# A minibinder for a 4Fe-4S dicluster protein

The target is a 4Fe-4S dicluster domain-containing protein from Coriobacteriia.

Target sequence: MTVKPQPTASAKEGSSKRRQFGFSFDQNLCTGCRTCEMACKDYHHLGAGVAYRTIHEFAGGNWQQNSDGSWQQDVFAFYVSMSCNHCSNPACLRFCPSDSIAKGEDGFVVVNSDTCVGCQSCMMACPYHAPRFDEAIGKTVKCDGCQARIDQGLGPVCVEACPQRALGFDVYARLSDSPAVTEQVGMMPDPEITQPNYAISPSEFACGPLSEGVRLLNCREV

Starting binder: GKKLLKKIYQIIMRLLMKIIQKKYFPGYNPKEYNHKNYKIMEKIEKLFQYIKYIYKKIYKKYFDQ

Here is the predicted structure of the unmutated complex.
Amino acid sequence: MTVKPQPTASAKEGSSKRRQFGFSFDQNLCTGCRTCEMACKDYHHLGAGVAYRTIHEFAGGNWQQNSDGSWQQDVFAFYVSMSCNHCSNPACLRFCPSDSIAKGEDGFVVVNSDTCVGCQSCMMACPYHAPRFDEAIGKTVKCDGCQARIDQGLGPVCVEACPQRALGFDVYARLSDSPAVTEQVGMMPDPEITQPNYAISPSEFACGPLSEGVRLLNCREV
Amino acid sequence: GKKLLKKIYQIIMRLLMKIIQKKYFPGYNPKEYNHKNYKIMEKIEKLFQYIKYIYKKIYKKYFDQ
């Protein structure tokens, strides 16, 4: 059982400093099993057609035939488990015309369903396509960081469900305190745009020149 | 009443955003993600800031207290 760190009042009584939780993802451990995706849907009671966390499947490389008739291949695949990155400069907040999106004390970016008008501007503005439209209520829904679980000293359901321990959760400063992590792999947006709180341990195929031929295999699912 | 006015305002806002969507995002499919839509939104950011400003004034005047 992995228990996320919980700030305690006894350690920092009277502190008004905001904190920023975030997620980590190790591409070298992820198998694309989608357990994180299913756990999130189950916990949040998400209906058909709505998903907060999705696995993005990427592939590259080719098959080549040797002169002796045998085959060689340099095909590869890697995954990104993508949800809301609870950005430090969230585009969804900036472009919400009804002021229905706020960034809380733990750094989670959440939607106020009472004031949301259902215009879908936040979906269009988010580089990560994290907000989703729930047809049943006519409003935007999205990952809330599993705030209710965090308040009880539990971790986000996607992190706790990952059988490979590829997903992690902590105060973001601890996750990003490494030269071996990046906030951008493959086709992901420039992190300077919204300053995502998502620290990725990349596959060798997800960064640099090898990633130039990479394509998203499941665009209809994400 | 205030509930009716709030509902009417929300409908107007939704219709306005549909017009913006058709003008600036032809062929946008909400079930098909495009990582580059932010660049389009950035071009019309001042319009969104003005809409938000007007919403706050109307909401504060008529729906807050």

Every structure and binding outcome here is a computational prediction, not a measurement.

## Helix 2 and the connecting loop

If Y55->H were the only change to the starting binder, would binding stay the same? No, it is predicted to increase greatly. In binder helix 2, Y55 simply rests against target S98. Histidine touches target S98 and D99 and hydrogen-bonds to the S98 backbone, so a smaller polar ring probably suits this loop better. This mutant becomes the template, the best design so far and the base for further swaps.

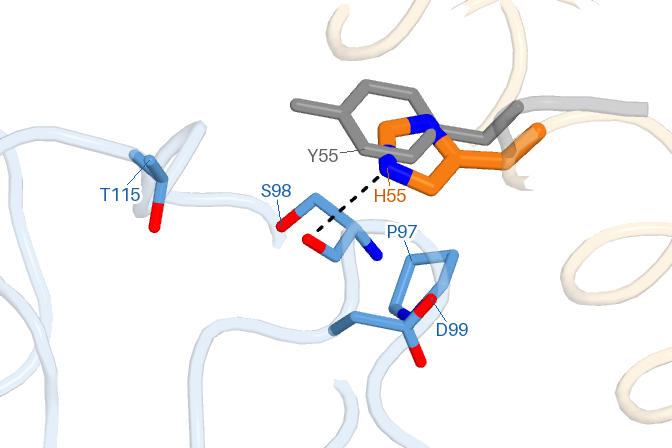
Y55->H beside target P97, S98, D99 and T115, with the old side chain gray, the new one orange and target residues blue. Here and below, any dashes link polar atoms that lie close in one sampled model; some don't hold up in repeat predictions, and the text doesn't count them.

Would you expect K31->F to help the binder engage the target? No, it should hinder engagement severely. Binder loop residue K31 forms a salt bridge with target E135. Phenylalanine instead lies against target H56, F58, M187, M188, P189 and L216, and the binder shifts. The largely hydrophobic contacts apparently do not repay the lost charge pair and altered pose.

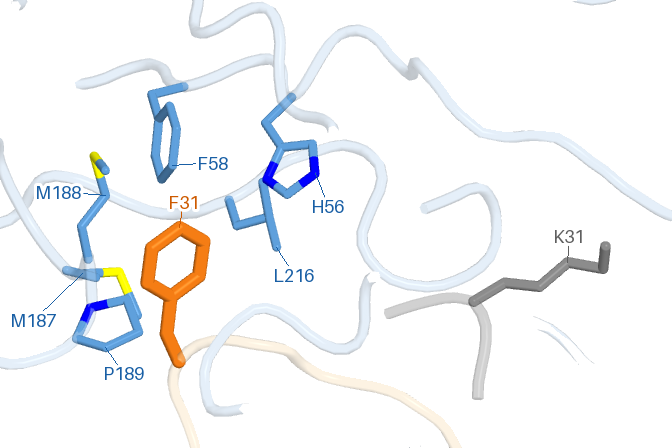
K31->F among target H56, F58, M187, M188, P189 and L216.

Do E32->H, M41->Q and K52->Q together make a better or a worse binder? A far worse one, by prediction. In the template, E32 grazes target H129, M41 nestles among target F95, S121, M124 and A125, and K52 bonds to target D99 and the L93 backbone. The mutant cannot be placed reliably. Losing a hydrophobic side chain and a salt bridge could explain this, but no single swap can be blamed.

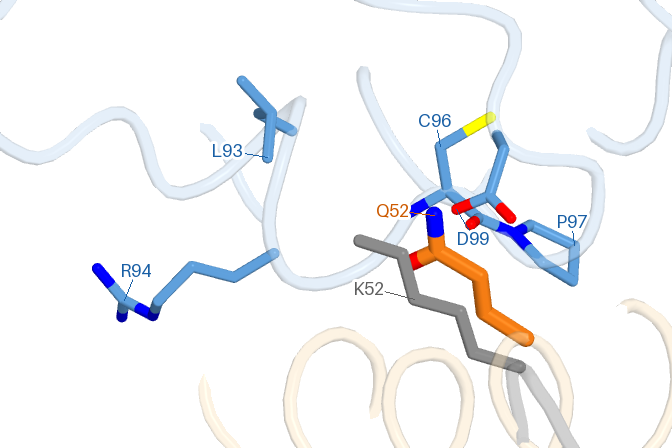
K52->Q laid onto the template's pose, near target L93, R94, C96, P97 and D99.

With H35->Q as the only difference from the template, would binding hold steady? No, it is predicted to decrease. Early in binder helix 2, H35 only brushes target L216, whereas glutamine meets target P189 and I193 and hydrogen-bonds to the D190 backbone. However, binder Y33 loses its hydrogen bond to the target P127 backbone, and such rearrangements may outweigh the local gain.

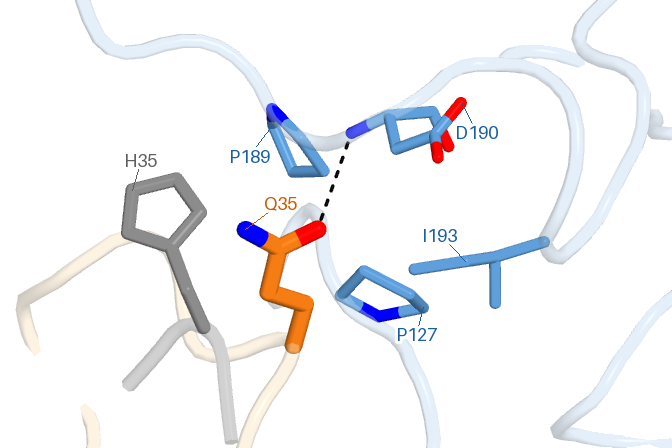
H35->Q near target P127, P189, D190 and I193.

## The binder loop beside target M124

Should F25->Y help the binder engage? No, it is expected to hinder engagement greatly. Either ring sits against target M124, so the local contact does not explain the result. Further along the binder loop, Y28 leaves target Q120 and Y33 loses its bond to target P127, hinting that the added hydroxyl disturbs the loop's fit.

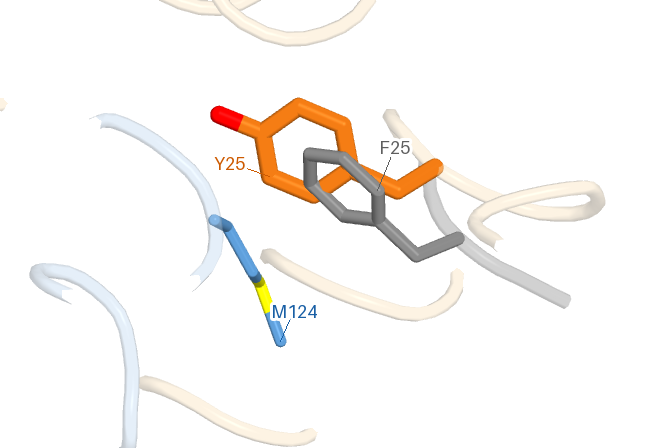
F25->Y beside target M124.

Is the binder better or worse with F25->I, E32->T and E42->L? Worse, the prediction says. Binder position 25 loses its hold on target M124, and position 32 its faint contact with target H129. Binder L42, like the glutamate before it, only skims the surface around target F95. The pose also shifts. Isoleucine may lack the ring's reach, although the swaps cannot be judged separately.

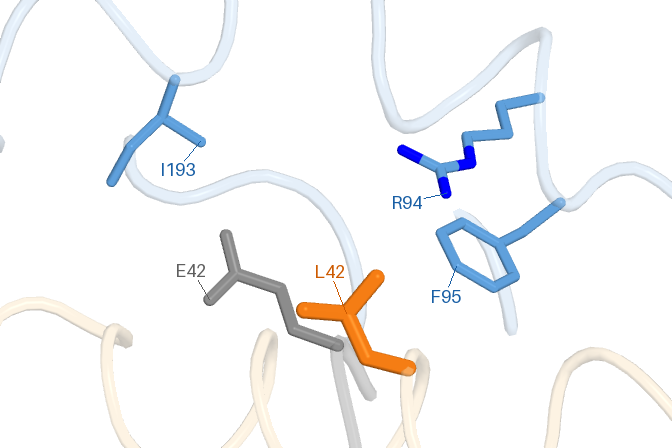
E42->L near target R94, F95 and I193.

## Along the face of helix 2

If N37->I, Y38->M and E45->Q were the only changes, would binding remain the same? No, predicted binding falls sharply. Binder position 37 nearly loses target M124. Position 38 gives up target A125, P127 and I193, plus a backbone hydrogen bond with M124, and meets F95 instead. Binder position 45 trades its salt bridge with target R94 for a hydrogen bond to that residue's backbone. The binder moves, and any of these losses could contribute.

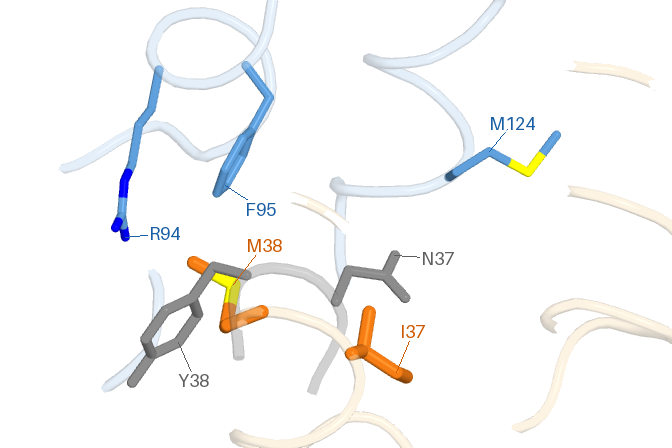
Y38->M and N37->I near target R94, F95 and M124.

Would you expect N37->I alone to help? No, it should be a major hindrance to modelled binding. Both side chains contact target M124, leaving no clear local explanation. Binder Y28 again leaves target Q120, and binder Y33 loses its bond to target P127. A branched, nonpolar residue early in the helix may unsettle the neighbouring loop.

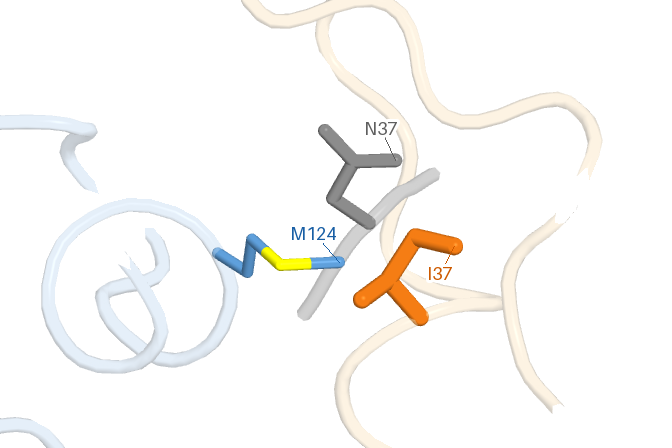
N37->I beside target M124.

Can you judge whether H55->L makes a better or a worse binder? A much worse one, as computed. Leucine has no lasting contact with the target, where histidine touches S98 and D99 and bonds to the S98 backbone. Its side chain cannot form hydrogen bonds, which suggests that being smaller than tyrosine is not enough here.

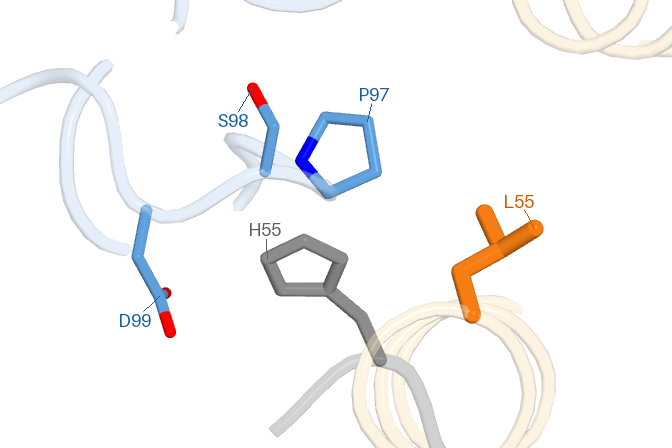
H55->L near target P97, S98 and D99.

Would binding be unchanged with only Y38->Q? No, it is predicted to weaken. Binder Y38 spans target A125, P127 and I193, and its backbone bonds to that of target M124. Glutamine keeps only the I193 contact. A broad ring probably covers this nonpolar patch better than a slim polar chain.

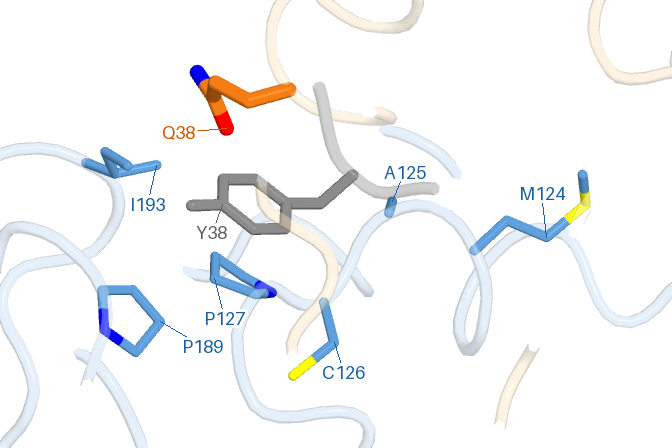
Y38->Q with target M124, A125, P127 and I193.

Might H55->N help the binder engage? No, predicted engagement seems about the same. Asparagine gives up histidine's contacts with target S98 and D99 but hydrogen-bonds to the backbone of neighbouring P97. Across tyrosine, histidine, leucine and asparagine, a bond to this stretch of target backbone appears to be what counts. The template keeps H55, still its only swap.

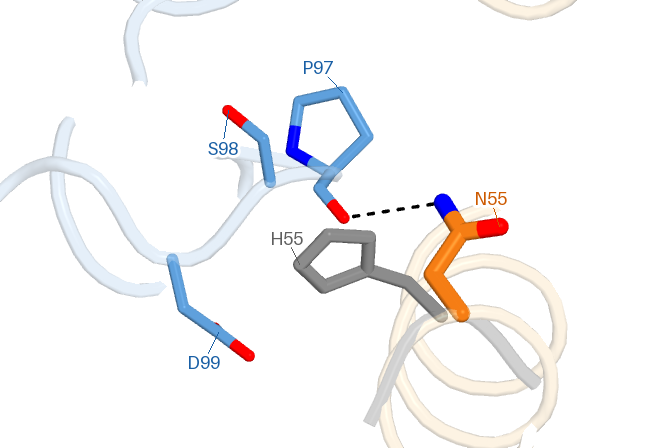
H55->N near target P97, S98 and D99.

Do F48->I, K52->R and K56->R turn the template into a better or a worse binder? A better one, by prediction. Binder position 48 keeps target F95 but loses S121. Binder R52 retains the salt bridge to target D99, adds contact with P97, and bonds to the backbones of R94 and C96 in place of L93. Binder R56 forms a salt bridge with target D99, which K56 only touches in the template.

Arginine's broad charged tip can donate hydrogen bonds in several directions, which plausibly suits an aspartate beside exposed backbone. The credit nevertheless belongs to the swaps as a group, and all are carried into the new template.

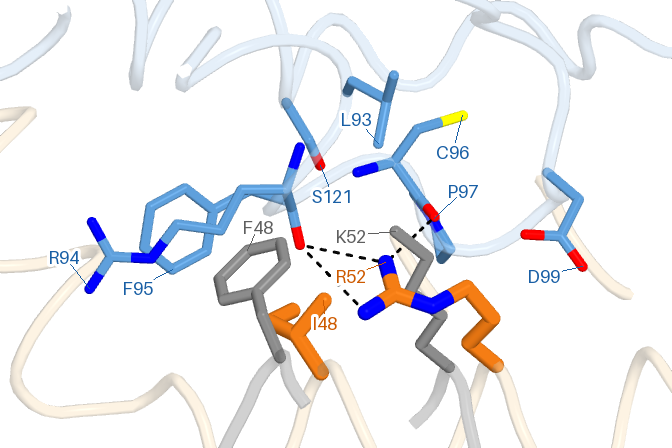
K52->R and F48->I among target L93, R94, F95, C96, P97, D99 and S121.

## The connecting loop and helix 1

If Y28->H, K31->M and I51->V were added to this template, would binding stay level? No, it is expected to decrease. Binder Y28 lies against target Q120 and M124, while histidine finds no stable partner. Binder M31 settles on target H129, which lysine only grazes, and binder position 51 stays marginal to target P97. Binder Y33 also leaves target P127. Lost aromatic packing is a possible cause, though no swap is isolated.

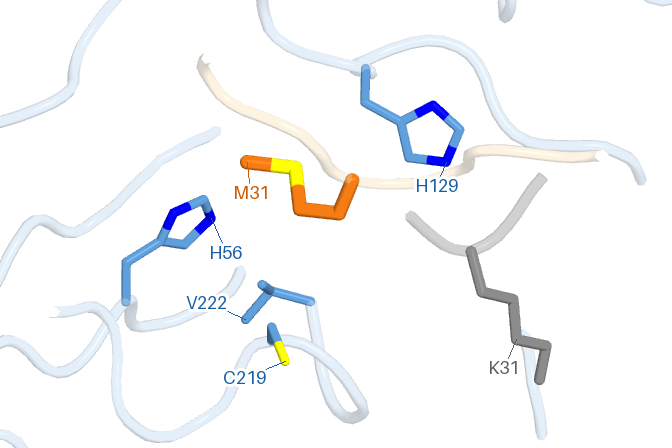
K31->M near target H56, H129, C219 and V222.

Would you expect K31->F to help on the current template? No, it should hinder predicted engagement here too. Lysine lightly touches target H129 and V222, whereas phenylalanine leans on target R220. Binder Y28 gains a hydrogen bond to target H129, but binder Y33 loses both its bond and its packing with target P127, which may cost more.

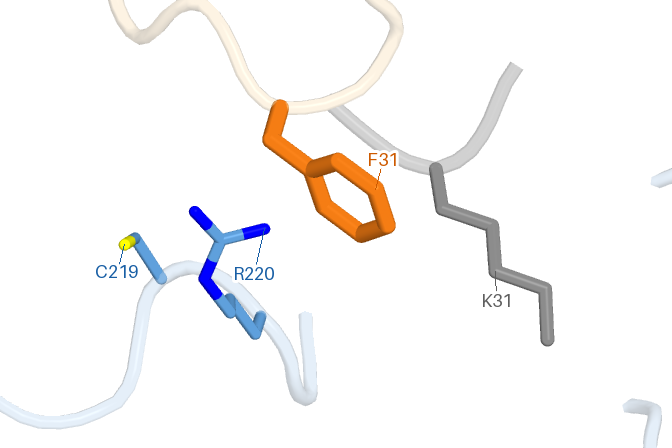
K31->F beside target C219 and R220.

How would you assess Q10->E, Y33->M and H55->Y together: a better binder or a worse one? A far worse one, as modelled. In binder helix 1, position 10 keeps target V117 but loses its hydrogen bond to the D114 backbone. Binder M33 touches target H56, M82, Y128, M188 and P189, without tyrosine's bond to P127. Binder Y55 makes no lasting contact. Each swap removes a hydrogen bond to target backbone, a plausible shared cost, though their individual shares are unknown.

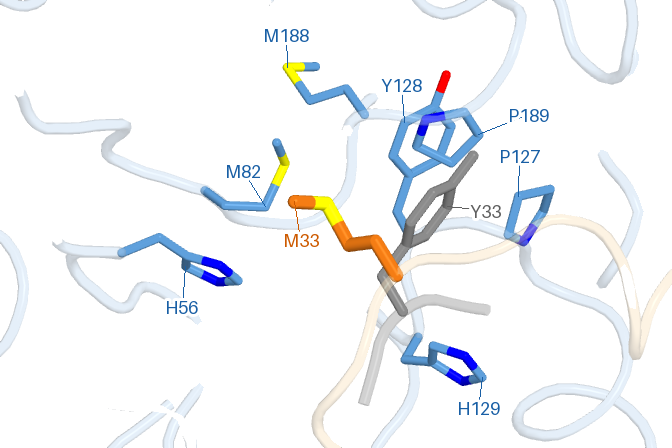
Y33->M among target H56, M82, P127, Y128, H129, M188 and P189.

## The whole interface

The best design overall carries F48->I, K52->R, Y55->H and K56->R. It is predicted to bind far better than the starting binder, and its interface is modelled with confidence.

Final binder: GKKLLKKIYQIIMRLLMKIIQKKYFPGYNPKEYNHKNYKIMEKIEKLIQYIRYIHRKIYKKYFDQ

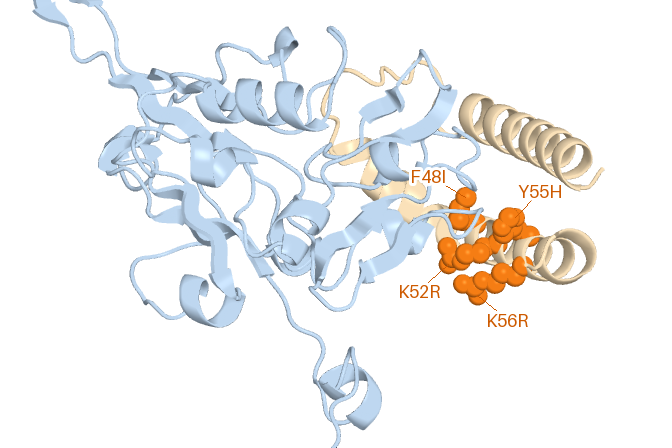
The final complex, with the target pale blue, the binder pale orange and side chains that differ from the start as orange spheres.

Around target R94 to D99, the predictions favor polar side chains from binder helix 2. Position 55 does best with a compact residue that hydrogen-bonds to target backbone, either histidine or asparagine. Arginines at 52 and 56, favored in combination with I48, pair with target D99, while binder E45 pairs with target R94.

The favored design also covers the nonpolar surface nearby. Binder M13 and M17 rest on target P97, binder Q10 and R14 on target V117, and binder M41 and I48 on target F95. Binder F25, Y28 and N37 gather around target M124, binder Y38 covers target A125 and I193, and binder Y33 holds target P127 through packing and a hydrogen bond.

The predictions argue against leucine or tyrosine at binder position 55, tyrosine at 25, phenylalanine at 31, isoleucine at 37 and glutamine at 35 or 38. They favor leaving the binder loop as it is: many mutants with weaker predicted binding gain new contacts while losing the bond between binder Y33 and target P127.